# A minibinder against a bacterial flavin reductase domain protein

A cysteine at the end of a short helical stretch marked the binding site on the target, a bacterial FMN-binding protein with a flavin reductase domain. Around it lay loops carrying arginines, histidines, a lysine and a tryptophan. The binder was a helical miniprotein of 67 residues. All structures and effects on binding described here came from computational prediction, and none was measured in an experiment.

Target sequence: MLKVIKPEAILDNPFKLIGKDQMLITACTKKISDDGNIITGRPNTMTANWGGLGVLWNKNVATVYIRPSRYTKEIIDETDTFSLSFLPERYKTALDYCGCHSGRNEDKFRATKLDVEYMNGTPWIKQARLVLFCQKLYSQELDSFKFVEEKVCNQFYRKNDFHTIYIGEITKVLAESRDLK

Starting binder sequence: GEAEIARLRDIADTALAKLKENGYDVNNELFYSDPDKALEKFAPILLENGVLKGEEDIARIAAAIRS

Here is the predicted structure of the unmutated complex.
């Protein structure tokens, strides 16, 4: 069903793909044990509708934004990879659930019946029609002094809960055959 | 004016806090993207907790969020 494609073969308009269809940001913590083994934590997922796809540093990159209060921030800060999963419209209820609940004290995968798969230790959502696997390159909390348009800052950051920007290289893309055109 | 818009936006912040107390840790980006739909979805909780006085407040609060 899903096949590996190049990022350049993605057909979706990113404004609809991210802003309207939304995505699941999925990650798990990674630690290296005393034996040199990789120990992964429990996977976590979060619904997001802000992000970007582009080119930076001669790499195909995805950009995501995570507030300091999100459980996902604790996870993504303790790992090197994450995935972006885009699900068919029939899973809208699952996306709504993952955008209204925290994985801190709950197993959202059990609640939504979403299945987790792993690609080289990176969790992703089996029900996705398009998956972007990302290697973190850069992160930075938005700086309140850098807002050229103060209205944006006042509207979205009234509680000083500035997003951290994460830029990840897209290292692998899985897509359904209809998305290959 | 500006004071009324600020007050209505504060009601939205209160709504998010009350939703969290009731087990809904709502991603506020999703809330801000479609505030009418979000407020309508959670209206029973928000009415019960006194954040909304009636469903007629939804349109006013949503407009303030957009402005």
């Amino acid at each position: 069903m899903l096949k590996v494609i190049k990022p350049e073969a993605i057909l979706d308009n990113p404004f609809k793909l991210i802003g309207k269809d939304q995505m699941l940001i999925t990650a798990c913590t990674k630690k290296i044990s005393d034996d040199g083994n990789i120990i992964t934590g429990r996977p976590n997922t979060m619904t997001a509708n802000w992000g970007g796809l582009g080119v930076l540093w001669n790499k195909n990159v995805a950009t995501v934004y995570i507030r300091p209060s999100r459980y996902t921030k604790e996870i993504i800060d303790e790992t090197d990879t994450f995935s972006l999963s885009f699900l068919p419209e029939r899973y809208k209820t699952a996306l709504d659930y993952c955008g209204c609940h925290s994985g801190r004290n709950e197993d959202k995968f059990r609640a939504t019946k979403l299945d987790v798969e792993y690609m080289n230790g990176t969790p992703w959502i089996k029900q996705a029609r398009l998956v972007l696997f990302c290697q973190k390159l850069y992160s930075q909390e938005l700086d309140s002094f850098k807002f050229v348009e103060e209205k944006v800052c006042n509207q979205f950051y009234r509680k000083n809960d500035f997003h951290t920007i994460y830029i990840g290289e897209i290292t692998k893309v899985l897509a359904e055959s209809r998305d290959l055109k | 004016g500006e004071a009324e818009i600020a007050r209505l936006r504060d009601i939205a912040d209160t709504a998010l806090a009350k939703l969290k107390e009731n087990g809904y840790d709502v991603n506020n980006e999703l809330f801000y993207s479609d505030p009418d739909k979000a407020l309508e979805k959670f209206a029973p909780i928000l009415l019960e907790n006194g954040v909304l006085k009636g469903e007629e407040d939804i349109a006013r609060i949503a407009a303030a969020i957009r402005s």

In the starting model, the loop after the binder's first helix ran past the target's Cys100. Binder helix 2 lay against target residues including Asn49, Trp50 and Arg67, helix 1 faced the target's Arg158 and Lys159, and helix 3 came back toward Cys100. Each variant was made from the best design so far and compared with it.

## The central loop and its neighbouring helices

The first variant combined D25R in the loop with F42H in helix 3, and it was predicted to weaken binding. The binder's Asp25 had formed a salt bridge with the target's Arg70, made a backbone hydrogen bond with Cys100 and rested against Ser102, while the binder's Phe42 had covered Cys100. The variant could not be placed reliably on the target. An arginine facing Arg70 would plausibly turn attraction into repulsion, but its effect could not be separated from that of the more polar ring at position 42.

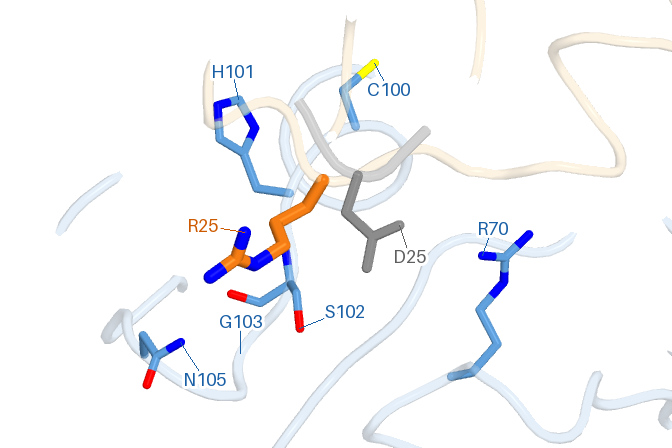
D25R is laid onto the earlier design's pose near target Arg70, Cys100 and Ser102, with the old side chain in gray, the new one in orange and the target's residues in blue. Throughout, dashed lines are the polar contacts of just the one model drawn; some don't hold up in repeat predictions, and the text doesn't count them.

L30T, in helix 2, was also predicted to weaken binding. The binder's Leu30 had nestled against the target's Thr47, Asn49 and Gly99, and with threonine there the model found no dependable arrangement of the complex. Threonine is shorter, more polar and less suited to a helix, so it probably failed to fill the space that leucine had occupied.

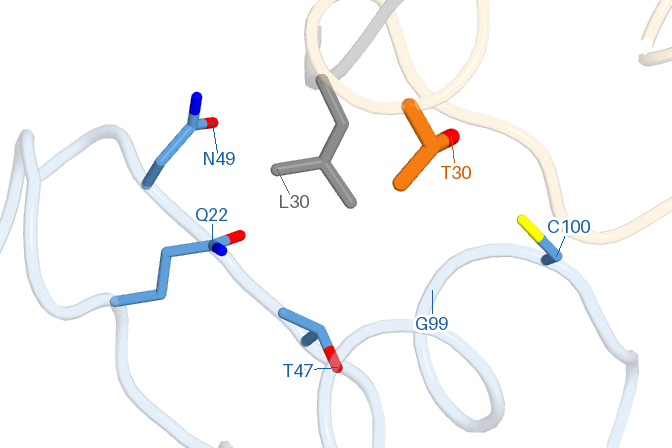
L30T is shown with target Gln22, Thr47, Asn49, Gly99 and Cys100.

Weaker binding was predicted for the loop mutation D25I. Isoleucine has no carboxylate to pair with the target's Arg70, and its branched side chain may also have disfavoured the loop shape that met the backbone of Cys100. The binding mode became uncertain. Since this mutation came alone, it suggested that losing the aspartate was costly even when no positive charge took its place.

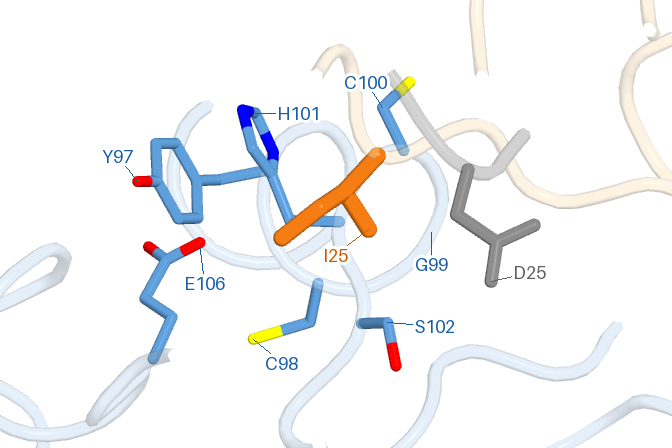
D25I is superimposed on the earlier design's pose beside target Gly99, Cys100, His101 and Ser102.

## Acidic side chains and the target's arginines

In helix 1, D13N was predicted to weaken binding. The binder's Asp13 had formed a salt bridge with the target's Arg158 and leaned on Lys159, whereas the asparagine variant had no well-defined position on the target. Asparagine keeps nearly the size and shape of aspartate but is neutral, which pointed to charge as the useful property opposite this basic loop.

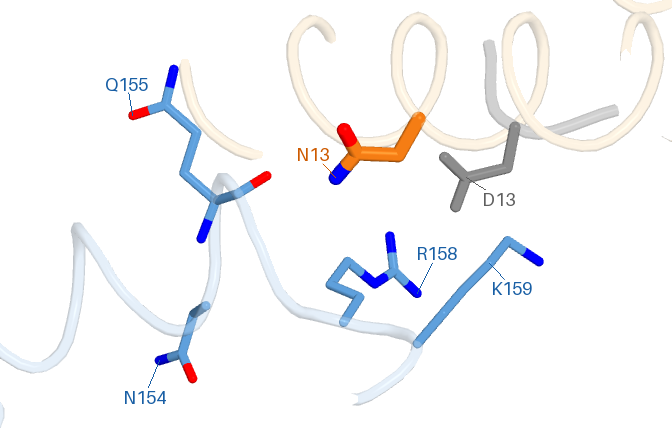
D13N is shown with target Asn154, Gln155, Arg158 and Lys159.

Pairing D13E in helix 1 with E29Y in helix 2 weakened predicted binding. The binder's Glu29 had lain against the target's Trp50, formed salt bridges with Arg67 and Arg70 and hydrogen-bonded to His163. No trustworthy model of the new contacts emerged. A bulky, neutral ring among those arginines seemed the likelier problem, because position 13 kept its charge, although the longer glutamate there may have contributed.

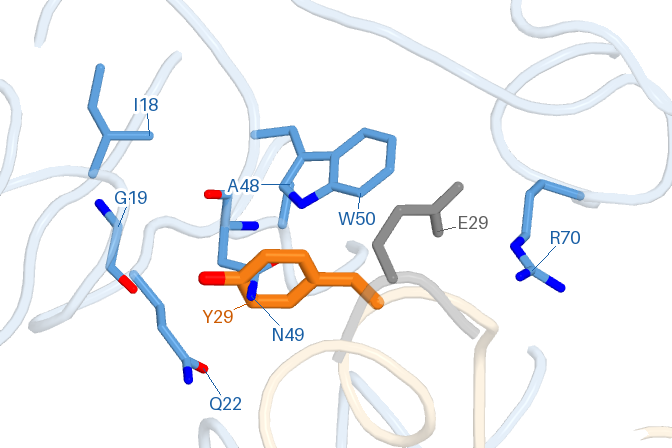
E29Y is laid onto the earlier design's pose near target Gln22, Asn49, Trp50 and Arg70.

The variant carrying D25N in the loop and E29L in helix 2 was predicted to bind more weakly. It removed the binder carboxylates that had paired with the target's Arg70 and, in the case of Glu29, with Arg67, and its placement was unresolved. Asparagine can still form hydrogen bonds and leucine can still pack, but neither offsets an arginine's charge. That was a reasonable explanation for the pair, with the share of each mutation unknown.

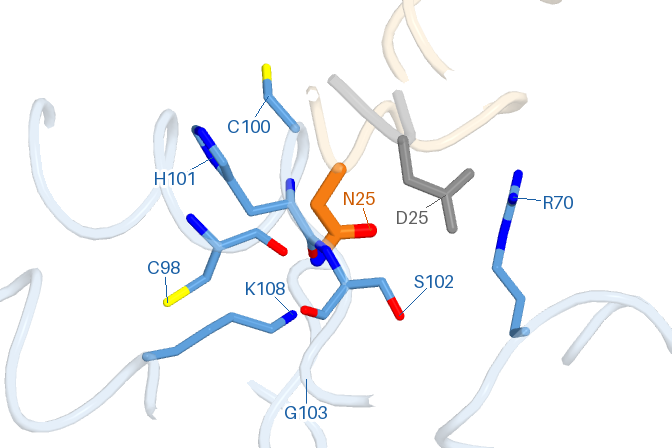
D25N is overlaid on the earlier design's pose with target Arg70, Cys100, His101 and Ser102.

## Hydrophobic residues near target Gly99 and Cys100

V26F, in the loop, left predicted binding about the same. Like the valine before it, the binder's Phe26 sat against the target's Cys100, and its backbone gained a hydrogen bond to Arg70. Meanwhile the binder's Asn28 lost its hydrogen bonds to the target's Arg67 and Arg70. The position appeared to accept a larger hydrophobic group without net benefit, and Val26 was retained.

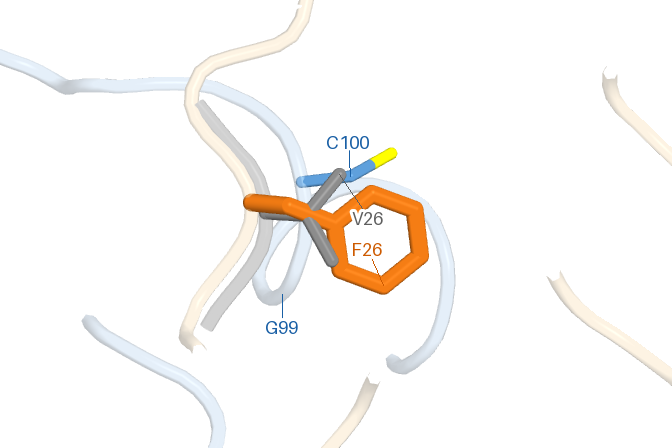
V26F is shown beside target Gly99 and Cys100.

The helix 2 mutation L30N was predicted to weaken binding. Leucine had fitted against the target's Thr47, Asn49 and Gly99, but the asparagine variant could not be positioned with confidence. Asparagine branches at the same point as leucine and ends in a polar amide. Taken with L30T, this suggested that the spot needed nonpolar bulk, even though some of the target residues lining it were polar.

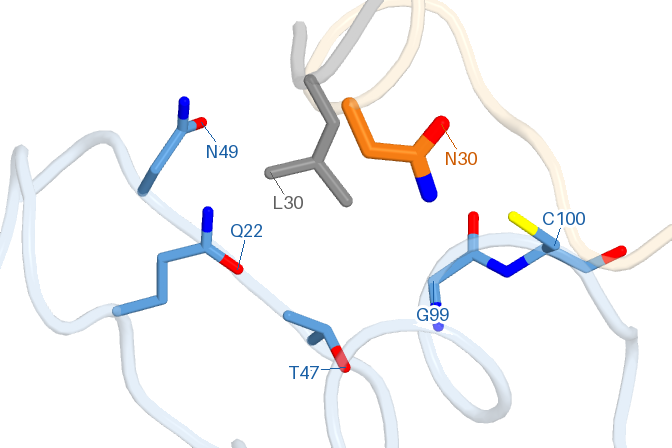
L30N is laid onto the earlier design's pose among target Gln22, Thr47, Asn49, Gly99 and Cys100.

## The helices and the target's basic loops

E29S in helix 2, together with S67D at the binder's C-terminus, gave weaker predicted binding. The binder's Ser67 had only grazed the target's Gln155, whereas Glu29 had been closely engaged with Trp50, Arg67, Arg70 and His163. The variant yielded no reliable complex. A small, neutral serine at position 29 could not replace the salt bridges, which made it the more plausible cause, though it was not tested alone.

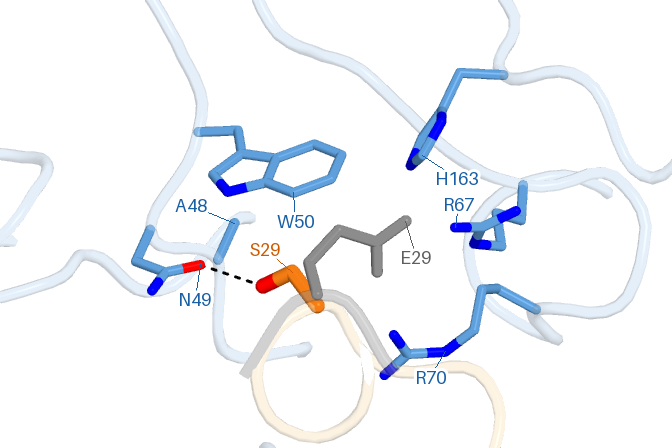
E29S is shown with target Asn49, Trp50, Arg67, Arg70 and His163.

The neighbouring helix 1 mutations R9Q and D10Q were together predicted to weaken binding. The binder's Arg9 and Asp10 had each made only glancing contact with the target's Arg158, yet with glutamines in their place the binding mode was uncertain. Those light contacts did not explain the result.

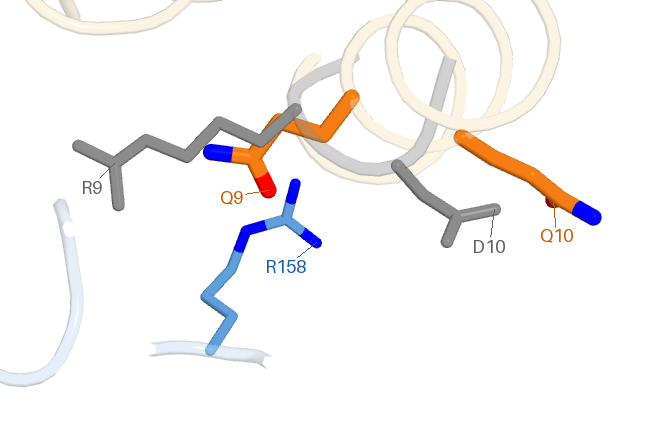
R9Q and D10Q are shown beside target Arg158.

The helix 2 mutation E29D was predicted to strengthen binding greatly. Shorter by one methylene group, the binder's Asp29 kept the salt bridge with the target's Arg67, the hydrogen bond to His163 and the packing against Trp50 and His163. It gave up the salt bridge with Arg70 and the packing against Arg67, and the binder's Asn28 lost its hydrogen bonds to both arginines. Elsewhere, binder Ser33 gained a hydrogen bond to target Trp50, binder Lys37 formed a salt bridge with target Asp96, and binder Arg9 settled against target Arg158.

Gains spread across separate helices suggested that the shorter acid let the whole binder seat better while preserving the charge at this position. The variant became the best design so far, and Asp29 was carried forward.

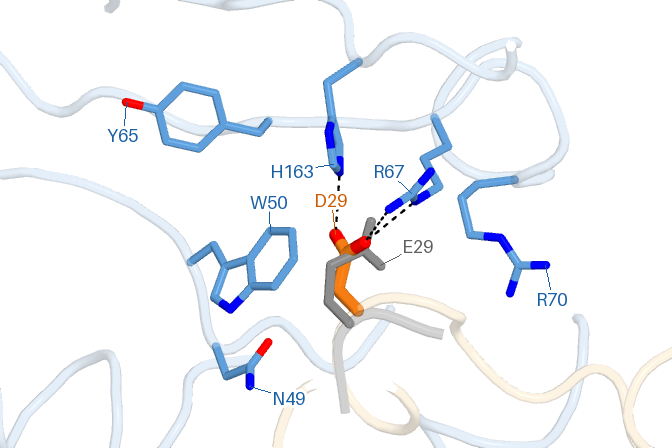
E29D is shown with target Trp50, Tyr65, Arg67, Arg70 and His163.

Adding A17D in helix 1 and A38Y in helix 3 strengthened predicted binding further. Neither alanine had been in steady contact with the target. The binder's new Asp17 formed a salt bridge with the target's Lys159, while Asp13 lost the one it had made with that lysine in the preceding design. The binder's Tyr38 reached the target's Cys100, offering an aromatic ring to the largely nonpolar, sulfur-bearing side chain. Either contact could have accounted for the gain, and both mutations were kept.

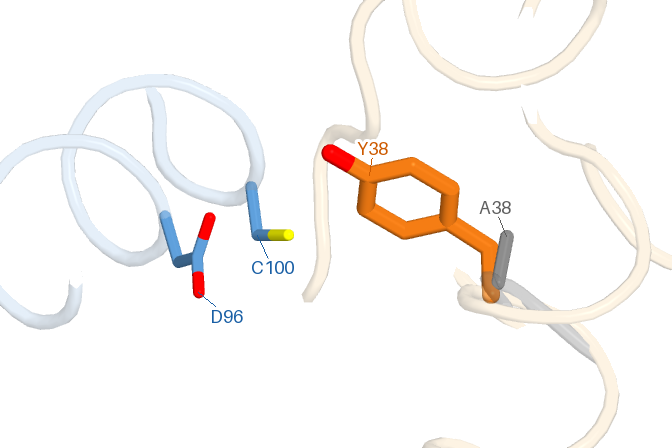
A38Y is shown beside target Asp96 and Cys100.

## The surface around target Cys100 and the start of helix 2

With Y24W and V26I in the loop, predicted binding was essentially unchanged. The binder's Trp24 lay against the target's His101 as tyrosine had, and Ile26 touched Cys100 as valine had. The binder's Lys20 also came near the similarly charged Arg70 of the target. The larger side chains seemed only to reproduce existing contacts, and neither was adopted.

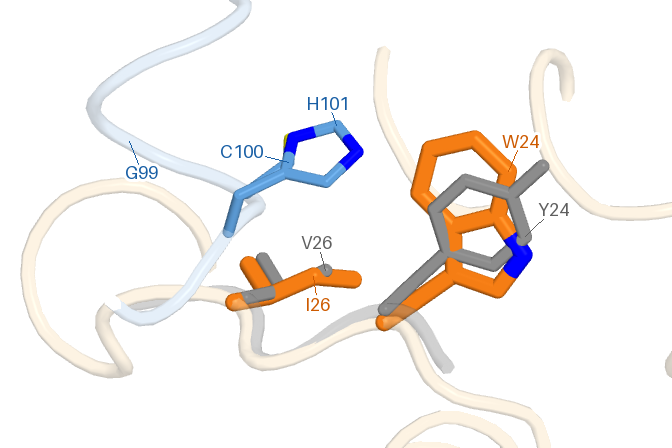
V26I and Y24W are shown with target Gly99, Cys100 and His101.

D25Y, in the same loop, was predicted to weaken binding severely. In the best design so far, the binder's Asp25 held the target's Arg70 through both a salt bridge and a backbone hydrogen bond, paired with the backbone of Cys100 and touched His101 and Ser102. With tyrosine, the model no longer settled on a credible complex. As with the earlier replacements here, the result was consistent with a need for a compact, negatively charged residue.

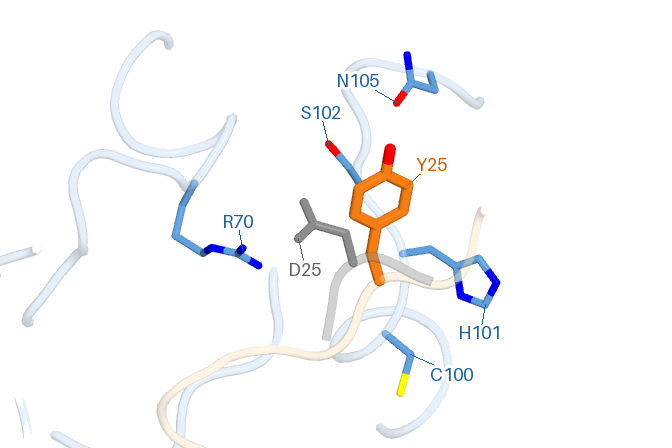
D25Y is superimposed on the earlier design's pose near target Arg70, Cys100, His101 and Ser102.

Combining D17T in helix 1 with F42P in helix 3 led to much weaker predicted binding. The binder's Thr17 only brushed the target's Lys159, where aspartate had formed a salt bridge, and Pro42 lost the contact that phenylalanine had made with Cys100. The binder's loop changed partners too. Its Tyr24 moved from target His101 to Cys100, its Val26 left Cys100 and made a backbone hydrogen bond to target Arg70, and its Asn27 came against Arg70 while losing the backbone hydrogen bond to target Gly99. Proline may have distorted helix 3 and unsettled the loop, but the lost charge could also have mattered. Asp17 and Phe42 stayed.

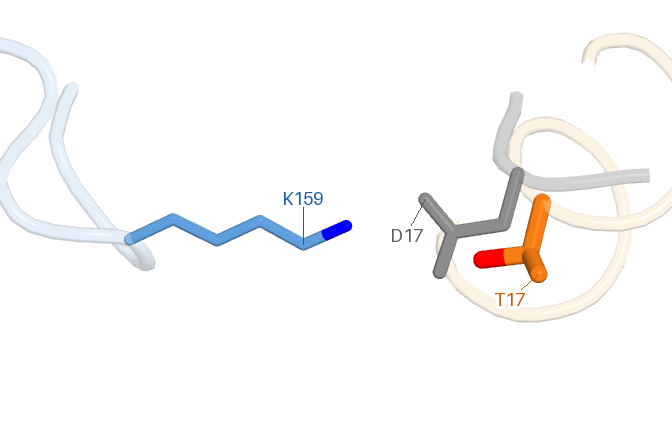
D17T is shown beside target Lys159.

N28P, at the start of helix 2, was predicted to strengthen binding. The binder's Pro28 rested against the target's Arg67 just as asparagine had, so the contacts did not account for the gain. Asn28 had already lost its hydrogen bonds to the target when Asp29 was introduced, leaving little to sacrifice. Proline is often favourable in the first turn of a helix, and it may have stiffened the junction between the loop and Asp29. The mutation was kept.

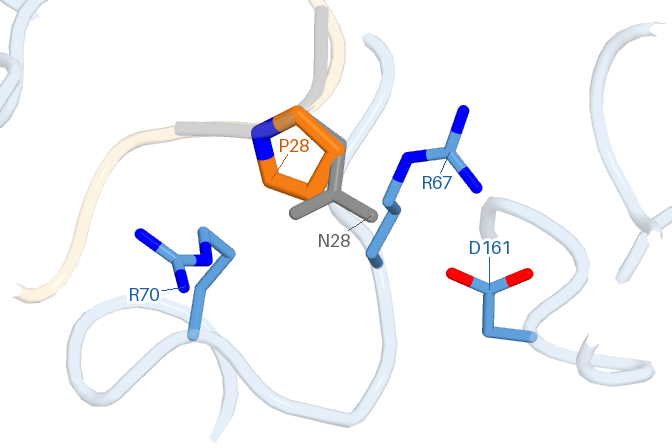
N28P is shown with target Arg67, Arg70 and Asp161.

## The interface as a whole

The best design overall carried A17D, N28P, E29D and A38Y. It was predicted to bind far more strongly than the starting design, and its interface was modelled with confidence.

Final binder sequence: GEAEIARLRDIADTALDKLKENGYDVNPDLFYSDPDKYLEKFAPILLENGVLKGEEDIARIAAAIRS

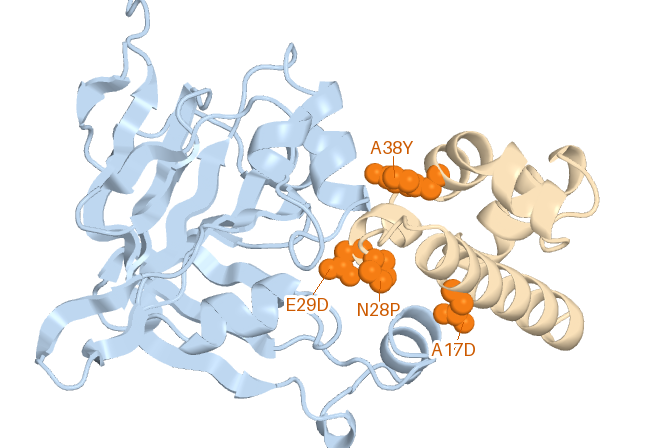
The whole final complex is shown with the target in pale blue, the binder in pale orange and the side chains that differ from the start as orange spheres.

The predictions favoured a binder that met this target's basic loops with short acidic side chains. At the centre, binder Asp25 paired with target Arg70, and binder Asp29 with target Arg67 and His163, where aspartate did much better than glutamate. Along helix 1, Asp10, Asp13 and Asp17 faced the target's Arg158 and Lys159, although only Asp13 was tested alone.

They also favoured nonpolar packing near the target's Gly99 and Cys100. On the binder, this meant leucine at position 30, a hydrophobic residue at 26 and, on the evidence of paired mutations only, aromatic rings at 38 and 42. Extra bulk at 24 and 26 brought no predicted benefit. Proline suited the start of helix 2, whereas the variant with proline inside helix 3 fared poorly. The changes the predictions most consistently disfavoured were removing the negative charge at binder positions 13, 25 or 29 and putting a polar side chain in place of Leu30.